User: The target is a Peptidase C39 domain-containing protein from Methylophaga, and the binder is a nanobody.
Target sequence: MNSQSNYWAIVQEETTGCGIAACANLAQISYAEAKQLANSLGIYAEDKRLWSETAHIRQLLSALNIAASKKQTAFDSWDKLPEKALIALKWREKSGNAFWHWAVFIRQGNDAIVIDSAQRLKSPIRTDFGRMKPKWFIEVE
Starting nanobody, numbered sequentially along the chain: QVQLQESGGGLVQPGGSLRLSCAASGSSLSLYTMGWYRQPPGKQREWVATIAPRGRLAYADSVKGRFAISRDNAKNTVYLQMNDLKPEDTAVYYCNADRGGDESWGQGTQVTVSS

This is the structural model for those sequences.
């Protein structure tokens, strides 16, 4: 068991870049590198489909060789989340469409964090689990 | 209620090293997420490193491979080992203790990296 693993947390560099940043955090590459790959696939931070649908983030994960479950699972409790997951925070609906904020959940042994790339947070590393209300998650490997 | 005091700052040449200490009193650190933050001159405070209660570590990309956070629960102290220091690491460094969103901050220690 590796209880002392190091992890680099990437903050998004575009206002609506949380999906790109989530992939960067999972791949442990820079935001710029993840953005370059995304843009080469026609995926842009300002395209609202990146944070209102799952197709773009799944395409980017596939290009990064990160396996993602086809199942989108309703959130129940933090204890039931897998070792790694994409989570949907700040769920909201307008005119029958859903929008959310992507973040990454990482567990290692009995320790867990959420990496939240939003620029206005004081830290991208969150352990205030009671303040976060995920709607659903996608398991990733 | 935990009280935090940083020490170990100073003037150092580029490429040098410093070790910062954050001594806690009033409560045990063992249940806190501990962090180091810094405020460069004229800039907003930014996150540097975190150590979770059970030991998971995380770092800002800008300190990748150069800084190491650690804790000694017996001494109720958190450390930041800073190696290969650069002028852009110049800042006031702050220790933070967080438990469920309730935060405590130290007063800060100045680190100056100048040729």
All structures here are computed, and whether a change helps or hurts binding is judged from how the interface looks in those predicted models, not from any measurement. The first candidate combines R56L, G101A and E103Y. What do the old residues do, and how does it fare?

Expert: In the starting model, the binder's Arg56, in CDR2, lies against the target's Ile106, Asp111 and Ile113. Its side chain hydrogen-bonds to Gln108 and its backbone to Asp111. In CDR3, Gly101 only grazes the target's Arg131, while Glu103 forms a salt bridge with Lys122.

The candidate is predicted to boost binding greatly, and it becomes the incumbent. Leu56 keeps the backbone bond to Asp111 and sits against Gln108, Asp111 and Ile113. Ala101 has no steady contact, and Tyr103 makes only slight contact with Lys122, so the salt bridge is gone. Nearby, the backbones of Arg54 and Gly55 now also bond to Asp111. A greasy Leu probably suits Ile113, but the three replacements came together, so none can claim the gain.

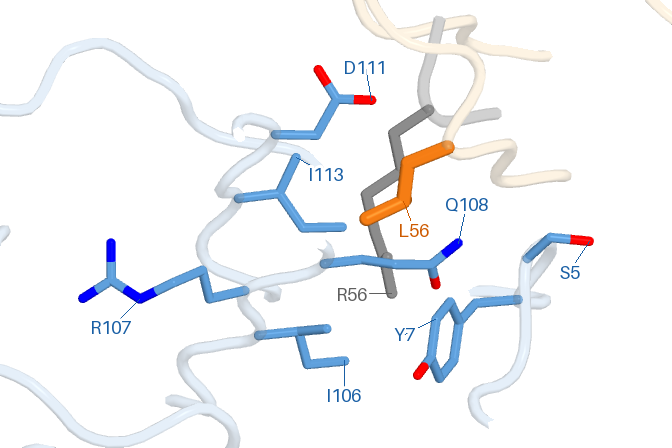
R56L in close-up, with the old side chain in gray, the new one in orange and target residues including Gln108, Asp111 and Ile113 in blue. Throughout, dashed lines are the polar contacts of just the one model drawn; the text goes by what most predictions agree on, which may be fewer bonds.

User: Starting from that incumbent, what about R54K, L56F and D98N together?

Expert: The binder's Arg54 rests against the target's Asn110 and Asp111 and bonds to Asp111 through its backbone. Leu56 has the contacts just described, and Asp98, in CDR3, has no steady one.

Predicted binding diminishes sharply, so the incumbent stays. Lys54 keeps Asp111 but loses Asn110. Phe56 spreads further, reaching Tyr7 and Ile106 as well, and Asn98 still touches nothing steadily. The binder's Ala52 also loses its contact with Asp111. More contact at position 56 clearly doesn't rescue the candidate, but the trio can't show which replacement does the harm.

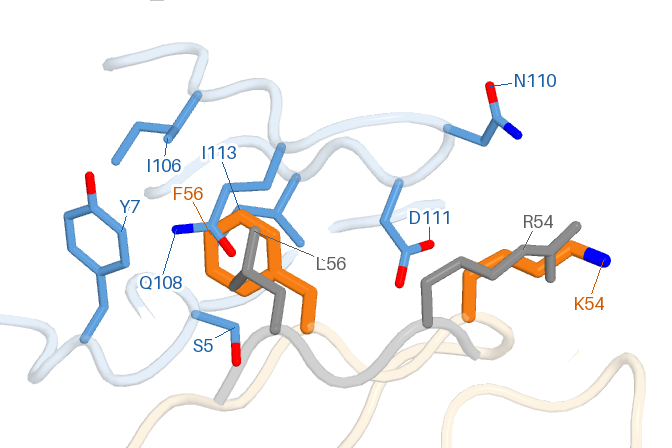
R54K and L56F in close-up, near the target's Asn110, Asp111 and Ile113.

User: And P53Y alone?

Expert: Pro53, in CDR2, makes only slight contact with the target's Asp111. With Tyr there, the modelled interface deteriorates, and the incumbent is kept. Tyr53 finds no steady partner, and neighbouring Ala52 lets go of Asp111. A likely reason is that a large ring has no place to settle here and disturbs the loop beside it.

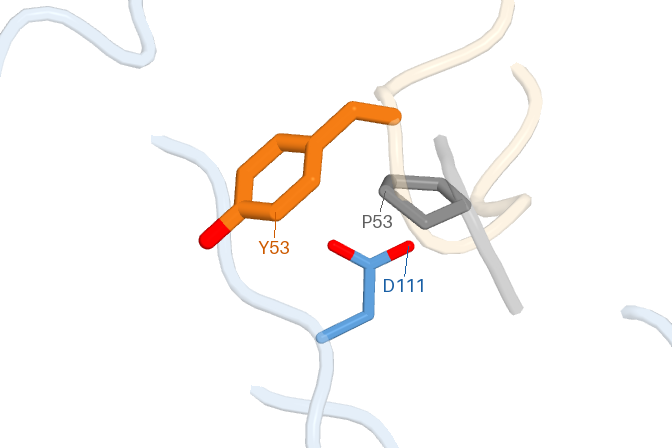
P53Y in close-up, with the target's Asp111.

User: What does L56F do on its own?

Expert: The Leu56 it replaces sits against the target's Gln108, Asp111 and Ile113, with its backbone bonded to Asp111.

The candidate is predicted to diminish binding, though less drastically than the trio that contained the same replacement. The incumbent remains. Phe56 keeps all those contacts and adds Tyr7 and Ile106, and the binder's Thr33 gains a hydrogen bond to Thr127. The contact list alone would suggest a gain; perhaps the ring is simply too bulky for this spot.

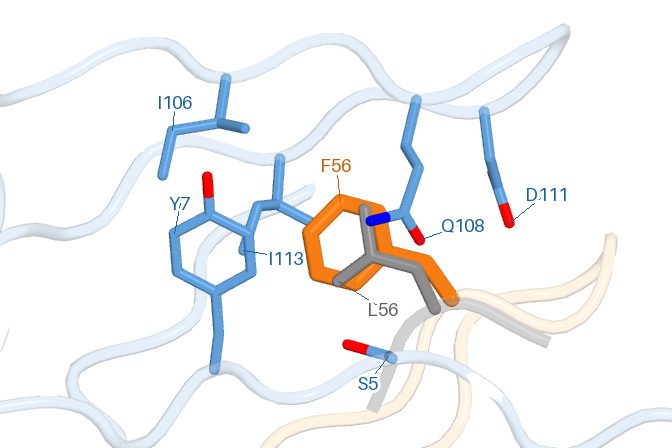
L56F in close-up, with the target's Tyr7, Ile106 and Ile113 among the residues drawn.

User: How about A52G, Y59K and Y103F in one candidate?

Expert: Ala52 lies against the target's Asp111. Tyr59, at the end of CDR2, pairs backbone to backbone with Tyr7 and Ala9, and Tyr103 lightly touches Lys122.

The modelled interface deteriorates badly, and the incumbent stands. Gly52 keeps only a faint contact with Asp111, and Phe103 has no steady one. Lys59 preserves the backbone pairing and even leans on Trp8. Losing small contacts at 52 and 103 may contribute, but the blame can't be divided among three replacements.

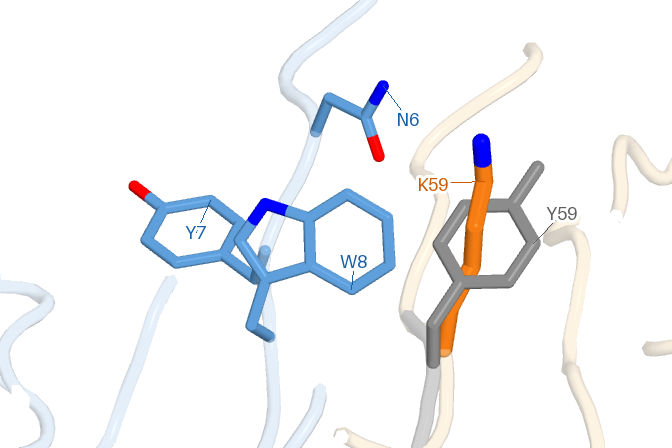
Y59K in close-up, beside the target's Asn6, Tyr7 and Trp8.

User: Consider L57F.

Expert: Leu57, in CDR2, rests on the target's Asn6 and pairs through its backbone with Tyr7.

Binding is predicted to diminish, so Leu57 stays in the incumbent. Phe57 has the same contacts, and the binder's Tyr59 even gains one with Asn6. The contacts therefore don't explain the drop, although the ring's extra bulk is a possible cause.

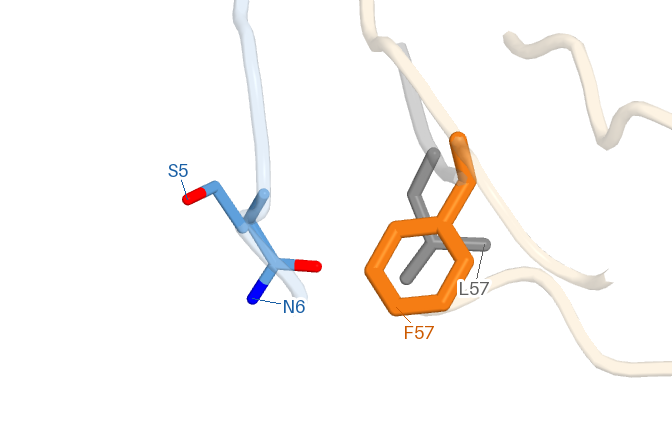
L57F in close-up, with the target's Ser5 and Asn6.

User: What if Gly55 becomes Lys, G55K?

Expert: Gly55 has no side chain; its contribution is a backbone hydrogen bond to the target's Asp111.

The modelled interface deteriorates, and the replacement isn't carried forward. Lys55 retains that backbone bond, but its side chain shows no steady contact, not even with the oppositely charged Asp111. The contacts leave the decline unexplained.

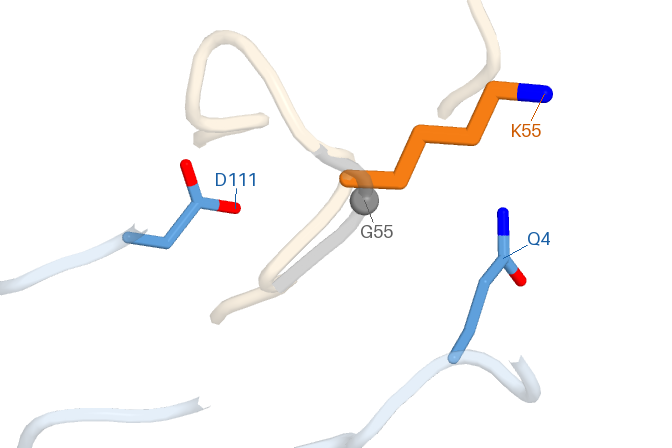
G55K in close-up, with the target's Gln4 and Asp111.

User: Back at position 57, what about L57Y?

Expert: The residue being replaced is still the Leu57 that rests on Asn6 and pairs with Tyr7 of the target.

This candidate too is predicted to diminish binding, and the incumbent holds. Tyr57 keeps the backbone pairing but shifts its side-chain contact from Asn6 to Gln4, while the binder's Ala58 picks up Tyr7. As with Phe, a bulky aromatic ring seems a poor fit here.

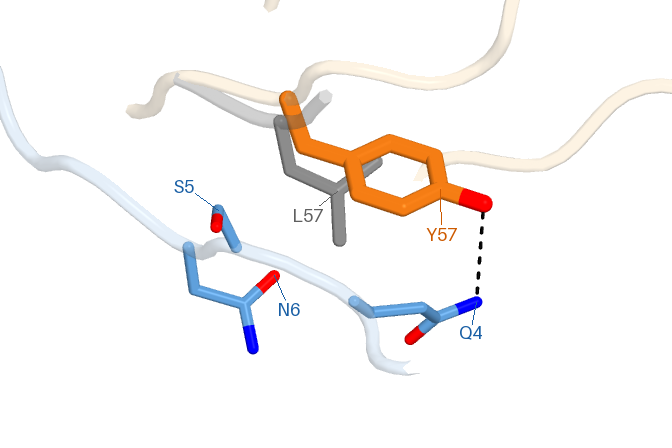
L57Y in close-up, with the target's Gln4, Ser5 and Asn6.

User: And L56I?

Expert: Leu56 still offers its greasy contact with the target's Ile113, its touch on Gln108 and Asp111, and its backbone bond.

Predicted binding is essentially unchanged, so the incumbent keeps Leu. Ile56 holds the same contacts and adds Tyr7 and Ala112. Elsewhere, Thr33 bonds to Thr127 and the binder's Trp105 gains Lys122, while Ala52 loses Asp111. Leu and Ile are equally greasy and similar in size, which probably explains the near tie.

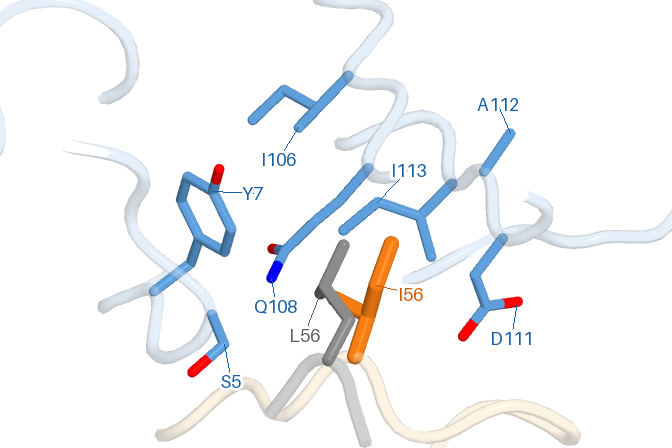
L56I in close-up, with the target's Tyr7, Asp111, Ala112 and Ile113 among the residues drawn.

User: What about A101D?

Expert: Ala101, in CDR3, has no steady contact with the target.

The modelled interface improves, and this candidate becomes the incumbent, now carrying Asp101. Yet Asp101 doesn't touch the target steadily either. The contacts give no reason for the gain, so any explanation would be a guess.

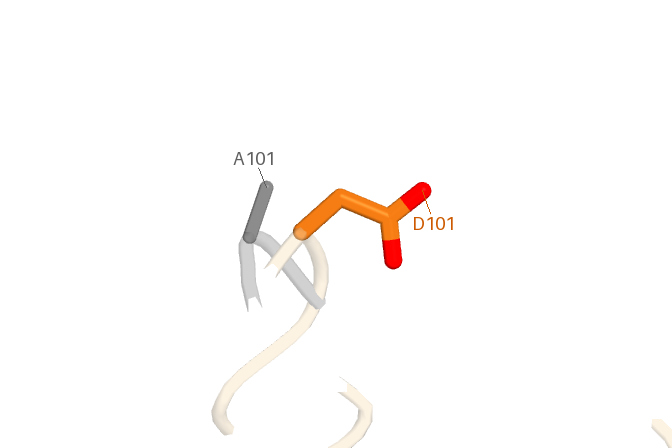
A101D in close-up, with no target residue near enough to be drawn.

User: With Asp101 in place, how does L56N do?

Expert: Leu56 has the same role as before, against the target's Gln108, Asp111 and Ile113.

Binding is predicted to diminish severely, and the incumbent is retained. The model can't place this interface with confidence, so contacts for Asn56 would mean little. A short polar side chain probably makes a poor partner for Ile113, where Leu and Ile do well.

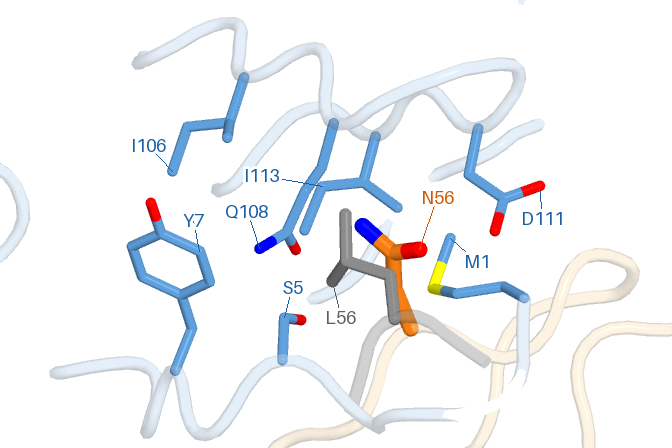
L56N in close-up, near the target's Gln108, Asp111 and Ile113.

User: Now T33R, A58L and D98E together.

Expert: Thr33, in CDR1, and Asp98, in CDR3, each make slight contact with the target's Thr127. Ala58, in CDR2, rests on Ile125.

The modelled interface deteriorates heavily, leaving the incumbent in place. Arg33 now lies against Thr127, and Leu58 reaches Tyr7, Ile113, Ile115 and Ile125, but Glu98 loses its touch. The binder's Thr50 also leaves Ile125, and Arg54 leaves Asn110. The larger side chains at 33 and 58 may displace these neighbours, though the trio doesn't reveal which one matters.

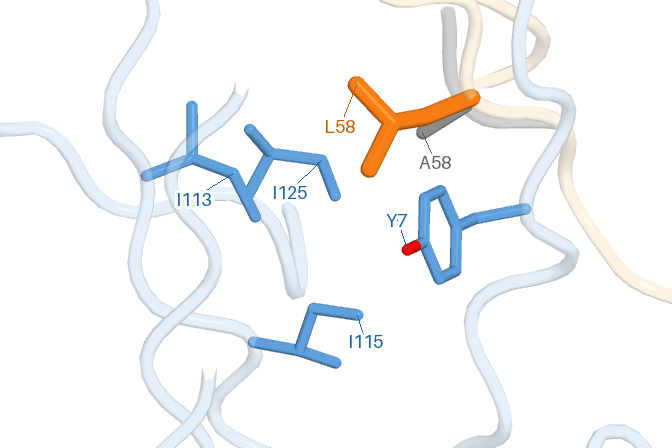
A58L in close-up, with the target's Tyr7, Ile113, Ile115 and Ile125.

User: And T33A by itself?

Expert: It replaces the same Thr33, with its light touch on Thr127.

The prediction is for diminished binding, and Thr33 stays in the incumbent. Ala33 touches Thr127 just as lightly, while the binder's Tyr103 gains a hydrogen bond and closer contact with Lys122. Losing the polar hydroxyl near Thr127 might matter, but the contacts don't demonstrate it.

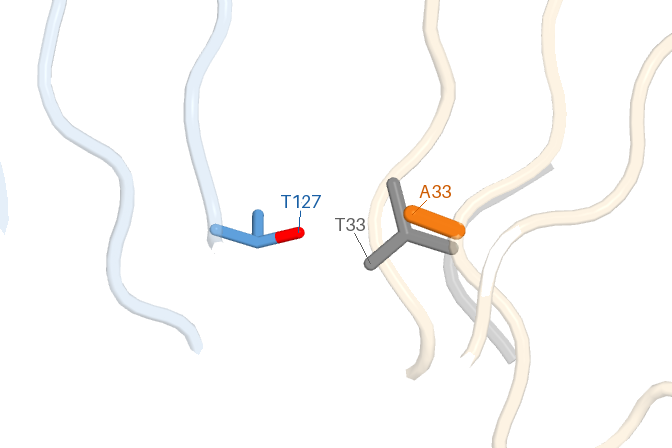
T33A in close-up, with the target's Thr127.

User: What about L57M?

Expert: In the current incumbent, Leu57 rests on the target's Asn6 and pairs through its backbone with both Ser5 and Tyr7.

The modelled interface improves, and the candidate takes over as the incumbent. Met57 keeps Asn6 and Tyr7, though the pairing with Ser5 is no longer seen. The gain may reflect a slim, flexible side chain that stays greasy without the bulk of Phe or Tyr.

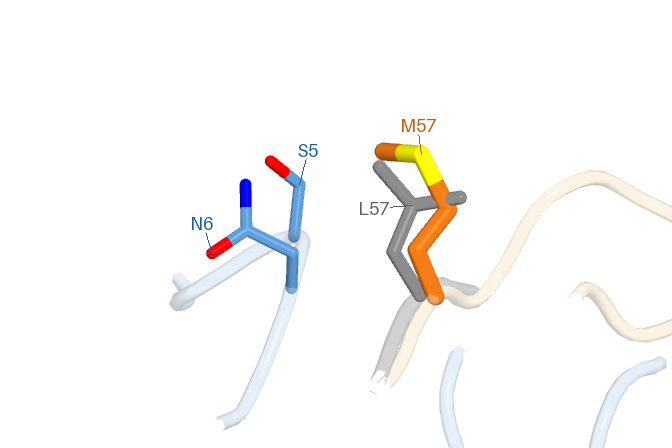
L57M in close-up, with the target's Ser5 and Asn6.

User: And R54S on top of that?

Expert: Arg54 lies against the target's Asn110 and Asp111, with a backbone bond to Asp111.

Predicted binding diminishes strongly, and the incumbent is unchanged. Ser54 still contacts and hydrogen-bonds to Asp111, but Asn110 is lost, as is the backbone bond from the binder's Gly55. Ser is probably too short to cover what Arg reaches, and it lacks the positive charge that suits Asp111.

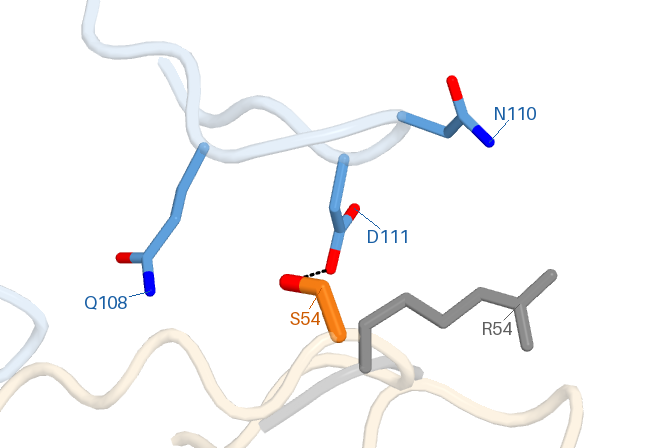
R54S in close-up, with the target's Gln108, Asn110 and Asp111.

User: Which design stands at the end?

Expert: The incumbent carrying R56L, L57M, G101D and E103Y is the overall best, with binding predicted to be far better than the start's.
Final nanobody: QVQLQESGGGLVQPGGSLRLSCAASGSSLSLYTMGWYRQPPGKQREWVATIAPRGLMAYADSVKGRFAISRDNAKNTVYLQMNDLKPEDTAVYYCNADRGDDYSWGQGTQVTVSS

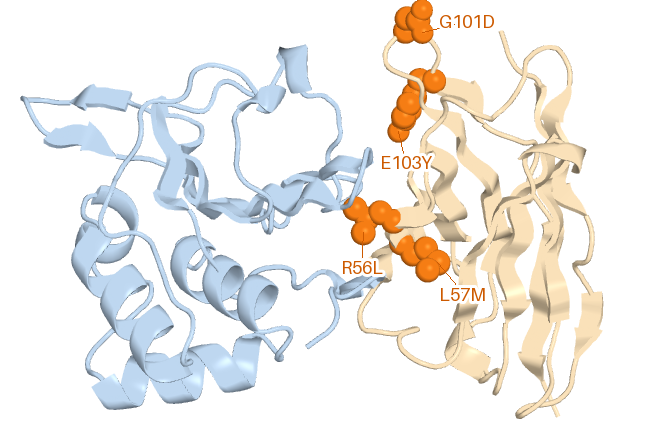
The whole final complex, with the target in pale blue, the binder in pale orange and the side chains that differ from the start as orange spheres.

User: So what does this target want from a binder?

Expert: The predictions favor a CDR2 that lies closely along the target, with much of its hold coming from backbone bonds: residues 54 to 56 to Asp111, and 57 and 59 to the strand around Tyr7 and Ala9.

Position 56 wants a mid-sized greasy side chain facing Ile113. Leu and Ile are predicted to be equivalent, Phe worse and Asn much worse. Position 57 favors slim, flexible Met over Leu, and both aromatic rings tried there do worse.

Position 54 favors Arg, which spans Asn110 and Asp111. Ser is much worse, and Lys fails only in company, so its own effect is unknown. Pro53 and Gly55 are best left alone, since Tyr and Lys respectively weaken the prediction. Thr33 is favored over Ala; Arg there was tried only within a failing trio.

The small Ala52 and Ala58, along with Tyr59, also look worth keeping, but more tentatively, because they were changed only in groups. Asp101 helps without a visible contact. Tyr103 arrived with other replacements, so its share is unclear, though the gain came despite losing the salt bridge to Lys122.

Tyr37, Trp47 and Thr50 cover the patch from Ser123 to Ile125 and were never varied, so keeping them is the cautious choice. Above all, avoid bulky rings at 53, 56 and 57, a short polar residue at 54 or 56, and the assumption that more contacts mean better predicted binding.